The target was the PUA domain of the 60S ribosome subunit biogenesis protein nip7, from Schizosaccharomyces pombe.

Target sequence: RYKIWVKSNGEMPFLYGNHVLKAHVGRITDDTPQHQGVVIYSMNDTPLGFGVTARSTLELRRLEPTAIVAFHQADVG

Starting minibinder: LSLKEEAMEIIKKHVKEKASKKKKKELYQSFYELIELLSDKQVKDVKKELKKKAKKNGGVLTFREVWRIIYKVIERWQQ

Predicted complex (target, then binder):
């Protein structure tokens, strides 16, 4: 239901168990709440795993590039 | 060399983990892209932590240890 798509620069870090940073985000579903389970995708719609948001969709636009926006929970690697 | 280039040189010096040429290229590019987002102060911390961990490990780092160090510094600076 709720999703984050990471740019290519965010794929490898996530697959190594690392959190998603603001600079990694290509797309996020509208009105995604904080503390929400999300599926993590590449921009090519390849599922990479699961995360839990640290911030809501509205908060993202004001965050610094290195701010954590989703915590890693699991991945396909 | 810039601070960011120096950090990359430390990574290249100490990472001995085997991987295909293609995988290594992707990993080192990924490290560079992440380090490029950091402030000079954060990069100084990354360099320090890389050297410290390498010394503790007999001069060897894994790819996962490099990621862990970089994210540790990122998280430290967000509090």
């Amino acid at each position: 239901r709720y999703k984050i798509w990471v740019k290519s620069n965010g794929e490898m870090p996530f697959l190594y168990g690392n959190h998603v940073l603001k600079a990694h985000v290509g797309r996020i579903t509208d009105d995604t709440p904080q503390h929400q389970g999300v599926v993590i995708y590449s921009m090519n719609d390849t599922p990479l795993g699961f995360g839990v948001t640290a911030r809501s969709t509205l908060e993202l636009r004001r965050l610094e590039p290195t701010a954590i926006v989703a915590f890693h929970q699991a991945d396909v690697g | 060399l810039s601070l960011k280039e120096e950090a990359m040189e430390i990574i290249k010096k100490h990472v001995k983990e085997k991987a295909s040429k293609k995988k290594k290229k992707e990993l080192y590019q990924s490290f560079y892209e992440l380090i490029e987002l950091l402030s000079d102060k954060q990069v100084k911390d990354v360099k320090k932590e890389l050297k410290k961990k390498a010394k503790k490990n007999g001069g060897v780092l894994t790819f996962r240890e490099v990621w862990r160090i970089i994210y540790k510094v990122i998280e430290r600076w967000q509090q």

All the structures and binding outcomes here are computational predictions, and none has been measured.

## Mutant 1: Arg64 and Gln78

With tyrosine in place of Arg64 and valine in place of Gln78, both in the binder's fourth helix, predicted engagement of the target waned. Tyrosine still rested against target Tyr16 but lacked arginine's hydrogen bond to its backbone. Valine, with no polar group, lost glutamine's bonds to the backbone of target Thr66 and Ile68. The starting sequence remained the working design.

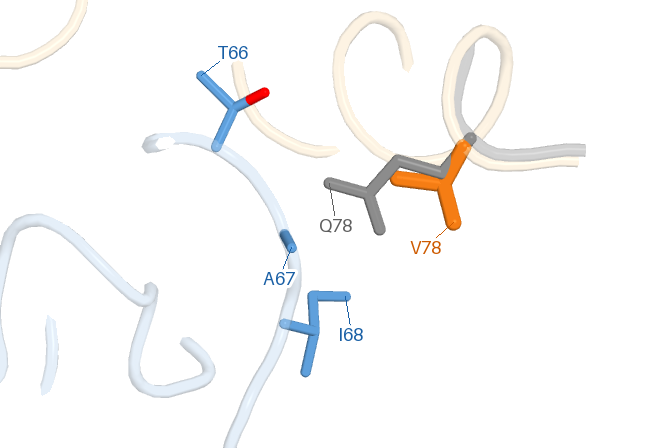
Valine (orange) in place of Gln78 (gray), with target Thr66, Ala67 and Ile68 (blue). Here and below, any dashes link polar atoms that lie close in one sampled model; only those that persist from model to model count as bonds in the text.

## Mutant 2: Glu26 and Gln78

Lysine in place of Glu26, in the second helix, and asparagine in place of Gln78 yielded a much tighter predicted binder. Lysine kept the contact with target Met12 and formed a salt bridge with target Glu11, plausibly turning repulsion into attraction. The shorter asparagine still bonded to the target backbone at Thr66, though no longer at Ile68. Both changes entered the working design.

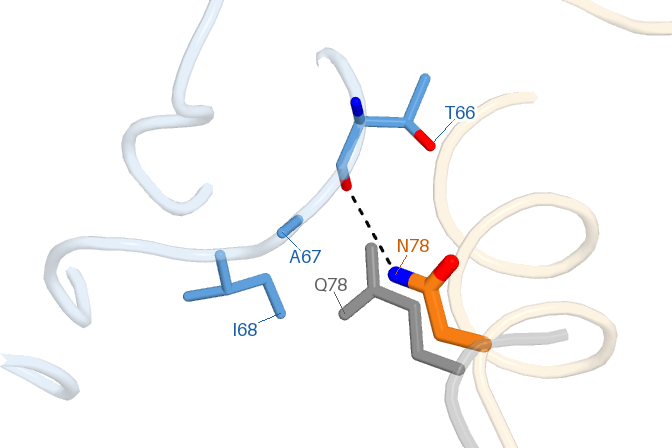
Asparagine in place of Gln78, with target Thr66, Ala67 and Ile68.

## Mutant 3: Leu27 and Arg64

Putting tryptophan in place of Leu27, in the second helix, and glutamate in place of Arg64 left the working design the better predicted binder by far. Leucine had nestled against target Met12 and Tyr16, and arginine had bonded to that tyrosine's backbone. Added bulk or reversed charge may have disrupted this patch, but the mutant could not be placed reliably on the target.

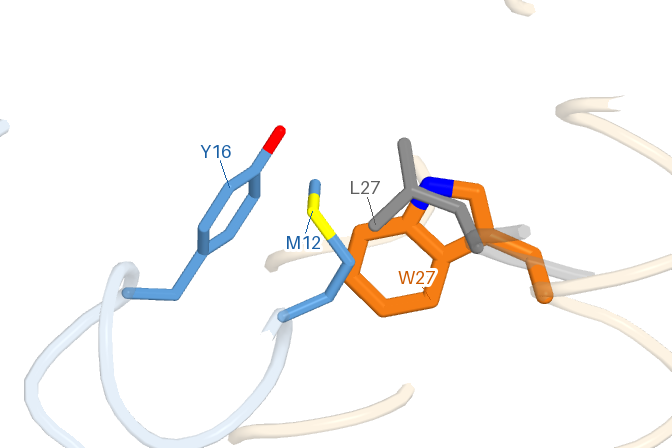
Tryptophan in place of Leu27, with target Met12 and Tyr16.

## Mutant 4: Asp40 and Trp67

Here glutamate in place of Asp40 and phenylalanine in place of Trp67 raised predicted binding. Position 40, in the third helix, had no consistent target contact either way. In the fourth helix, phenylalanine covered target Met12, Pro13 and Tyr16 as tryptophan had, suggesting that a smaller ring sufficed for this hydrophobic patch. Both changes were kept, and their separate contributions were unknown.

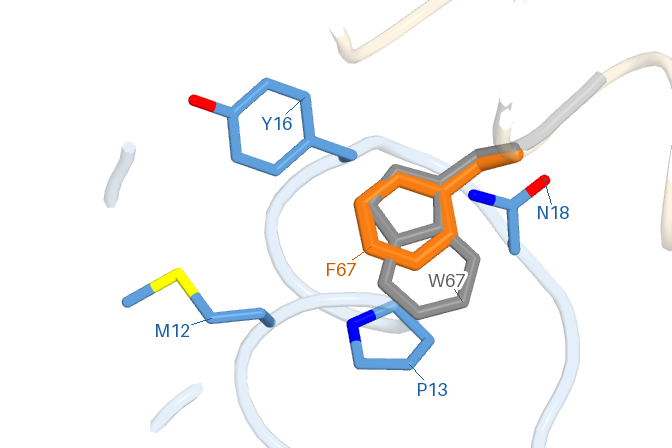
Phenylalanine in place of Trp67, with target Met12, Pro13, Tyr16 and Asn18.

## Mutant 5: Ser30 and Arg68

With histidine in place of both Ser30 and Arg68, modelled engagement fell sharply. In the second helix, His30 traded serine's contact with target Pro13 for Asn9 and Met12, while position 68, in the fourth, only grazed target Asn18 either way. Binder Lys23 lost its hydrogen bond to target Tyr16, and binder Lys26 its salt bridge, perhaps because the larger ring nudged their helix.

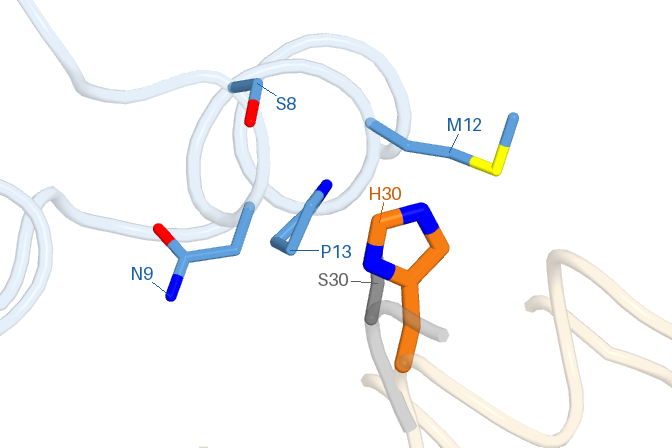
Histidine in place of Ser30, with target Ser8, Asn9, Met12 and Pro13.

## Mutant 6: Leu27 and Arg64

Proline in place of Leu27 and lysine in place of Arg64 yielded a much looser predicted binder. Proline scarcely reached target Met12 and Tyr16, where leucine had fitted, and lysine lacked arginine's backbone bond. Proline also tends to distort helices, which might explain why nearby binder Lys23 and Lys26 lost their polar contacts.

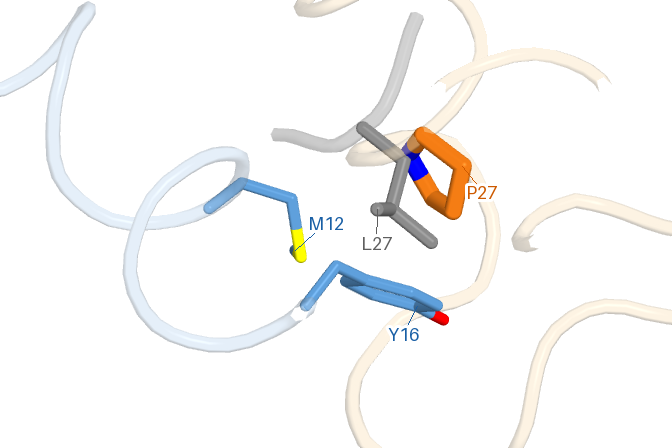
Proline in place of Leu27, with target Met12 and Tyr16.

## Mutant 7: Tyr71 and Glu75

When the fourth helix took histidine in place of Tyr71 and valine in place of Glu75, the working design remained the better predicted binder. Tyrosine had spanned target Pro13, Asn18, His19 and Leu21 and bonded to the His19 backbone. The shorter histidine kept only the packing against Asn18 and His19, while valine merely brushed target Ile68, glutamate's former partner. Both replacements probably lacked reach.

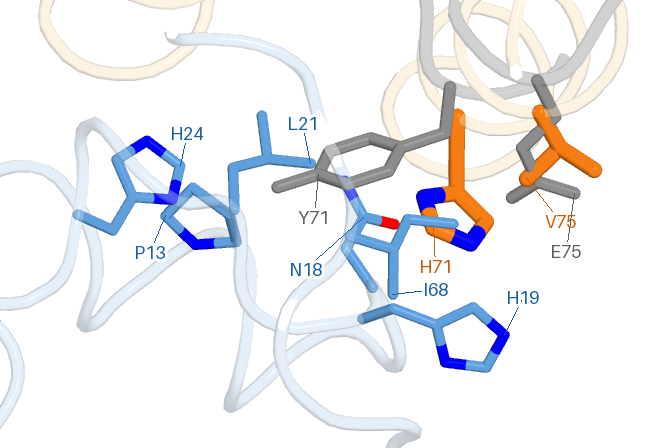
Histidine in place of Tyr71 and valine in place of Glu75, with target residues including His19, Leu21 and Ile68.

## Mutant 8: Arg64 and Phe67

Here methionine in place of Arg64 and serine in place of Phe67 greatly lowered predicted binding. Methionine touched target Tyr16 without bonding to its backbone. Serine gained a hydrogen bond to target Asn18 but gave up the ring's contacts with target Met12 and Pro13, likely a poor trade on a hydrophobic surface.

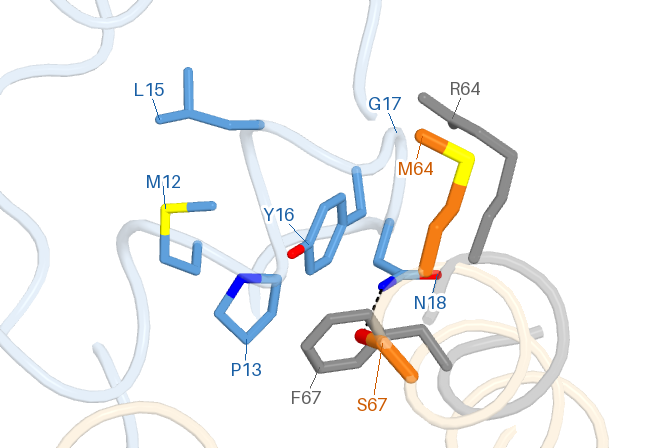
Serine in place of Phe67 and methionine in place of Arg64, with target residues including Met12, Pro13, Tyr16 and Asn18.

## Mutant 9: Lys23 and Arg64

With isoleucine in place of Lys23, in the second helix, and tyrosine in place of Arg64, computed engagement weakened. Both original side chains had packed against target Tyr16 and hydrogen-bonded to it. Isoleucine only skimmed target Met12, and the new tyrosine hardly met Tyr16. A new bond from binder Arg68 to target Asn18 apparently could not compensate.

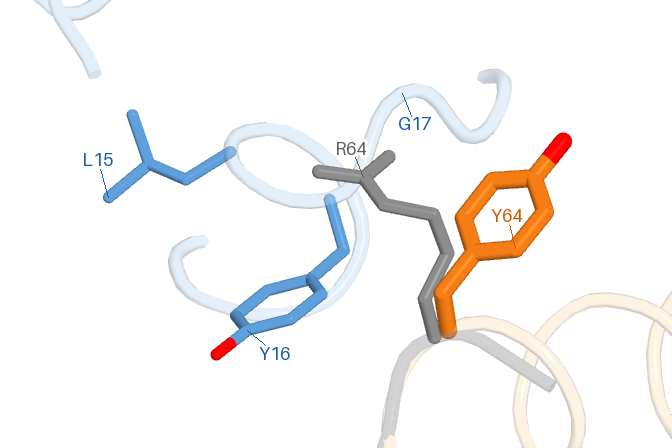
Tyrosine in place of Arg64, with target Leu15, Tyr16 and Gly17.

## Mutant 10: Arg64 and Ile74

Alanine in place of Arg64 and histidine in place of Ile74, both in the fourth helix, gave a far looser predicted binder. Alanine could not supply arginine's bond to target Tyr16, and histidine put a polar ring where isoleucine had met target Thr66. No trustworthy bound arrangement emerged, so these explanations remained tentative.

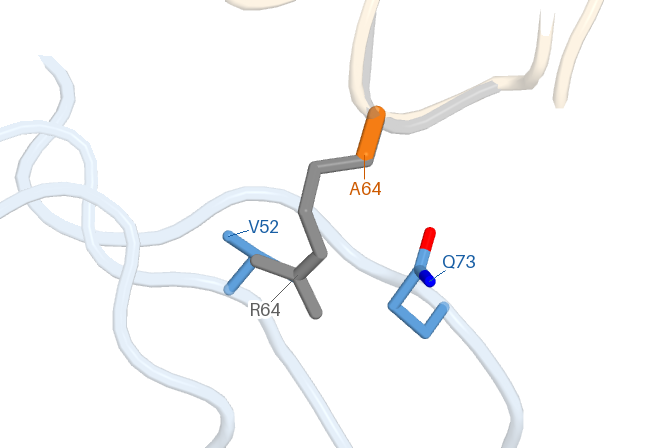
Alanine in place of Arg64, with the old binder laid onto the new pose and target Val52 and Gln73 drawn.

## Mutant 11: Lys26 and Asn78

Putting glutamate in place of Lys26 and glutamine in place of Asn78 left the working design ahead in predicted binding. These were the starting residues. Glutamine preserved the bond to the backbone of target Thr66, whereas glutamate kept its contact with target Met12 but lost the salt bridge to target Glu11. That pointed toward charge pairing, although the paired changes could not prove it.

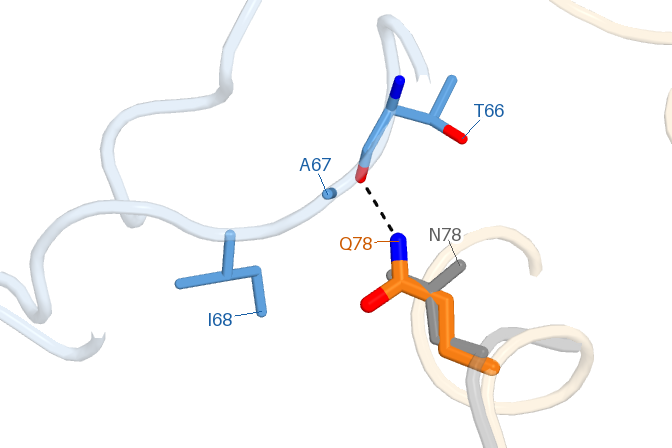
Glutamine in place of Asn78, with target Thr66, Ala67 and Ile68.

## Mutant 12: Glu33 and Gln42

Here aspartate in place of Glu33 and methionine in place of Gln42 raised computed binding. In the second helix, aspartate touched and hydrogen-bonded to target Asn9 just as glutamate had. Position 42, in the third helix, made no lasting target contact before or after. The contacts did not explain the gain, and both changes joined the working design.

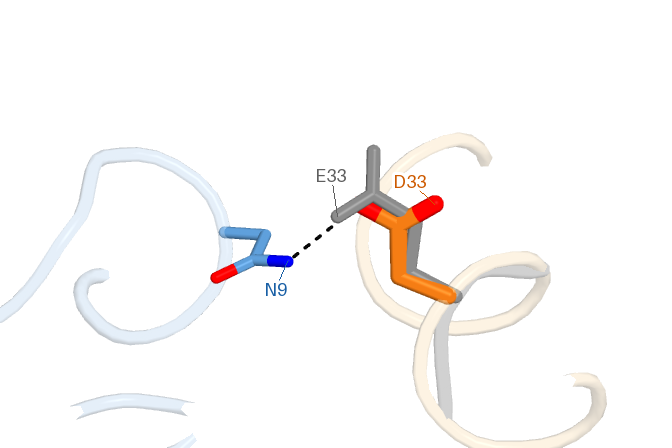
Aspartate in place of Glu33, with target Asn9.

## Mutant 13: Glu17 and Ala19

With aspartate in place of Glu17 and leucine in place of Ala19, both in a binder loop, predicted engagement declined. Neither original residue had held the target, and of the replacements only leucine grazed it, at Tyr16. Binder Lys23 and Phe63 lost their contacts with that tyrosine, suggesting an indirect disturbance.

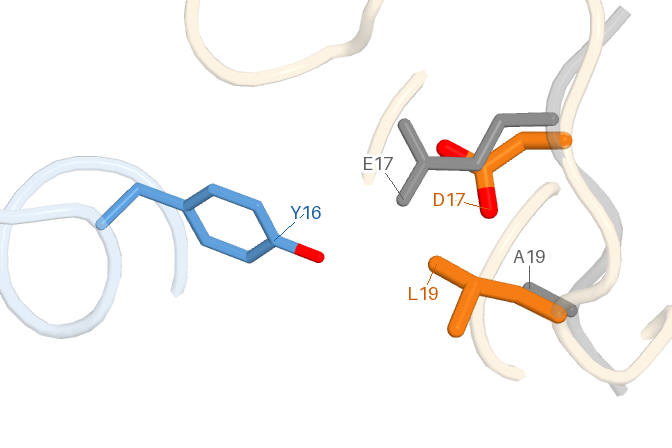
Leucine in place of Ala19 and aspartate in place of Glu17, with target Tyr16.

## Mutant 14: Arg64 and Trp77

Lysine in place of Arg64 and tyrosine in place of Trp77 yielded a binder predicted to be about equivalent to the working design. Position 77, in the fourth helix, had no stable target contact either way. Lysine lost the backbone bond to target Tyr16, so that bond seemed dispensable here, perhaps because the positive charge remained. Neither change was kept.

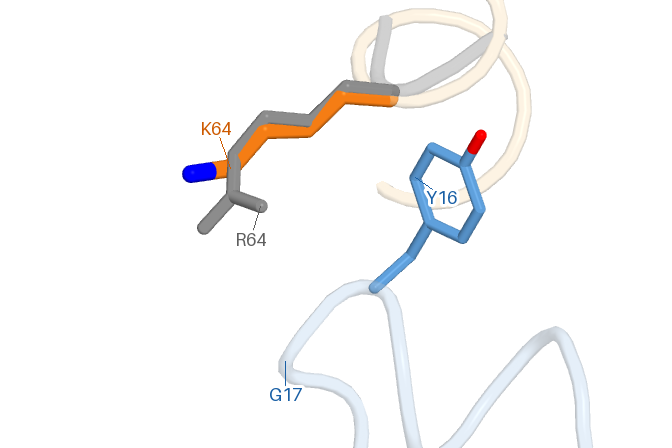
Lysine in place of Arg64, with target Tyr16 and Gly17.

## Mutant 15: Ser30 and Asp33

Given aspartate in place of Ser30 and asparagine in place of Asp33, the mutant roughly matched the working design in predicted binding. Contact with target Pro13 faded at position 30, and position 33 lost its bond to target Asn9. Binder Lys23 released target Tyr16, while binder Lys26 exchanged its salt bridge for hydrogen bonds to target Ser8. Those bonds, with one from binder Arg68 to target Asn18, may have offset the losses. The working design stayed as it was.

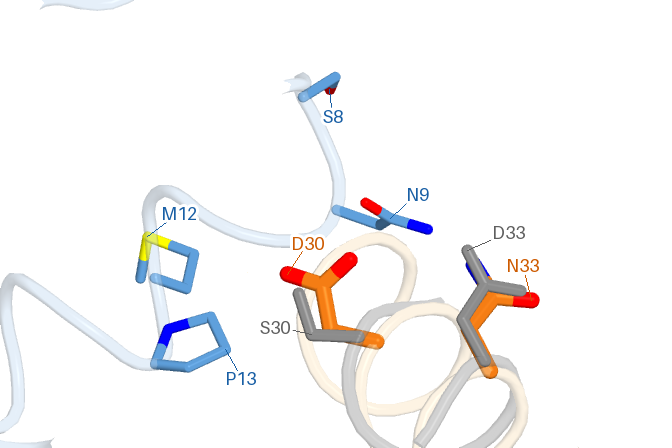
Aspartate in place of Ser30 and asparagine in place of Asp33, with target Ser8, Asn9, Met12 and Pro13.

## Mutant 16: Lys23 and Leu27

Here phenylalanine in place of Lys23 and tyrosine in place of Leu27 lowered modelled binding. Tyrosine kept leucine's contacts and added a hydrogen bond to target Tyr16, but phenylalanine lost lysine's hold on that residue. Binder Tyr71 also switched its bond from the backbone of target His19 to target His24, hinting that the bulky rings shifted the fit.

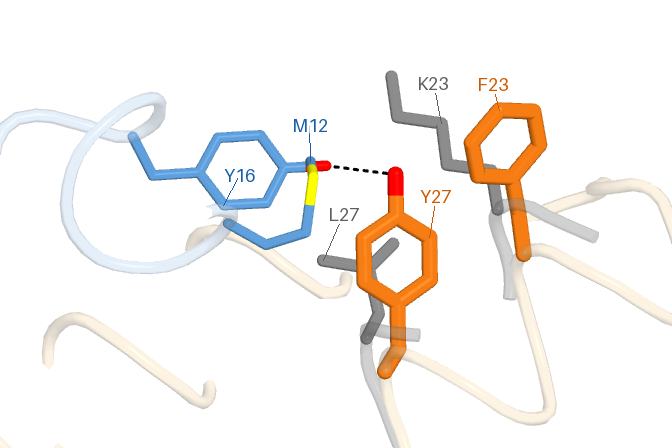
Tyrosine in place of Leu27 and phenylalanine in place of Lys23, with target Met12 and Tyr16.

## Mutant 17: Lys23 and Asp33

With histidine in place of Lys23 and glutamate in place of Asp33, predicted engagement waned. Histidine still bonded to target Tyr16 but leaned on target Met12 instead, and glutamate kept aspartate's contacts with target Asn9. These modest differences did not clearly account for the decline.

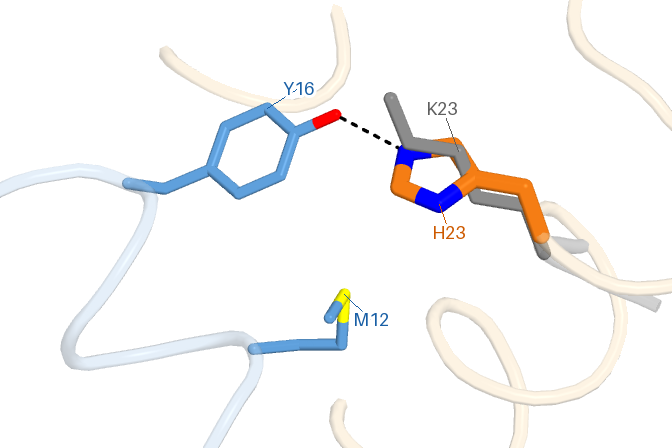
Histidine in place of Lys23, with target Met12 and Tyr16.

## What this target wants

The best design overall was mutant 12, predicted to bind far better than the start. It carried Lys26, Asp33, Glu40, Met42, Phe67 and Asn78.

Final sequence: LSLKEEAMEIIKKHVKEKASKKKKKKLYQSFYDLIELLSEKMVKDVKKELKKKAKKNGGVLTFREVFRIIYKVIERWNQ

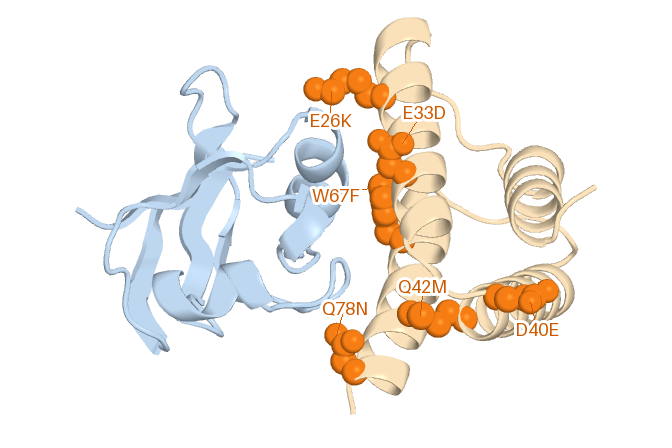
The whole final complex, with the target pale blue, the binder pale orange and side chains that differ from the start as orange spheres.

The predictions favored a binder whose second and fourth helices covered target Met12, Pro13 and Tyr16 with hydrophobic side chains: leucine at 27 and phenylalanine at 63 and 67. Binder Tyr71 extended that cover to target Leu21 and bonded to the backbone of target His19, with binder Leu37 and Ile74 meeting target Thr66.

Around this core, they favored polar partners: binder Lys26 for target Glu11, binder Asp33 for target Asn9, binder Asn78 for the backbone of target Thr66, and binder Lys23 and Arg64 for target Tyr16. Lysine at 64 was tolerated in one pairing, as was aspartate in place of the small Ser30.

Predicted binding fell in mutants with proline or a large ring at 27, histidine at 30 or 71, serine at 67, a neutral or acidic residue at 64, or any tested replacement for Lys23. Because every mutant carried two changes, these preferences for individual positions remained inferences.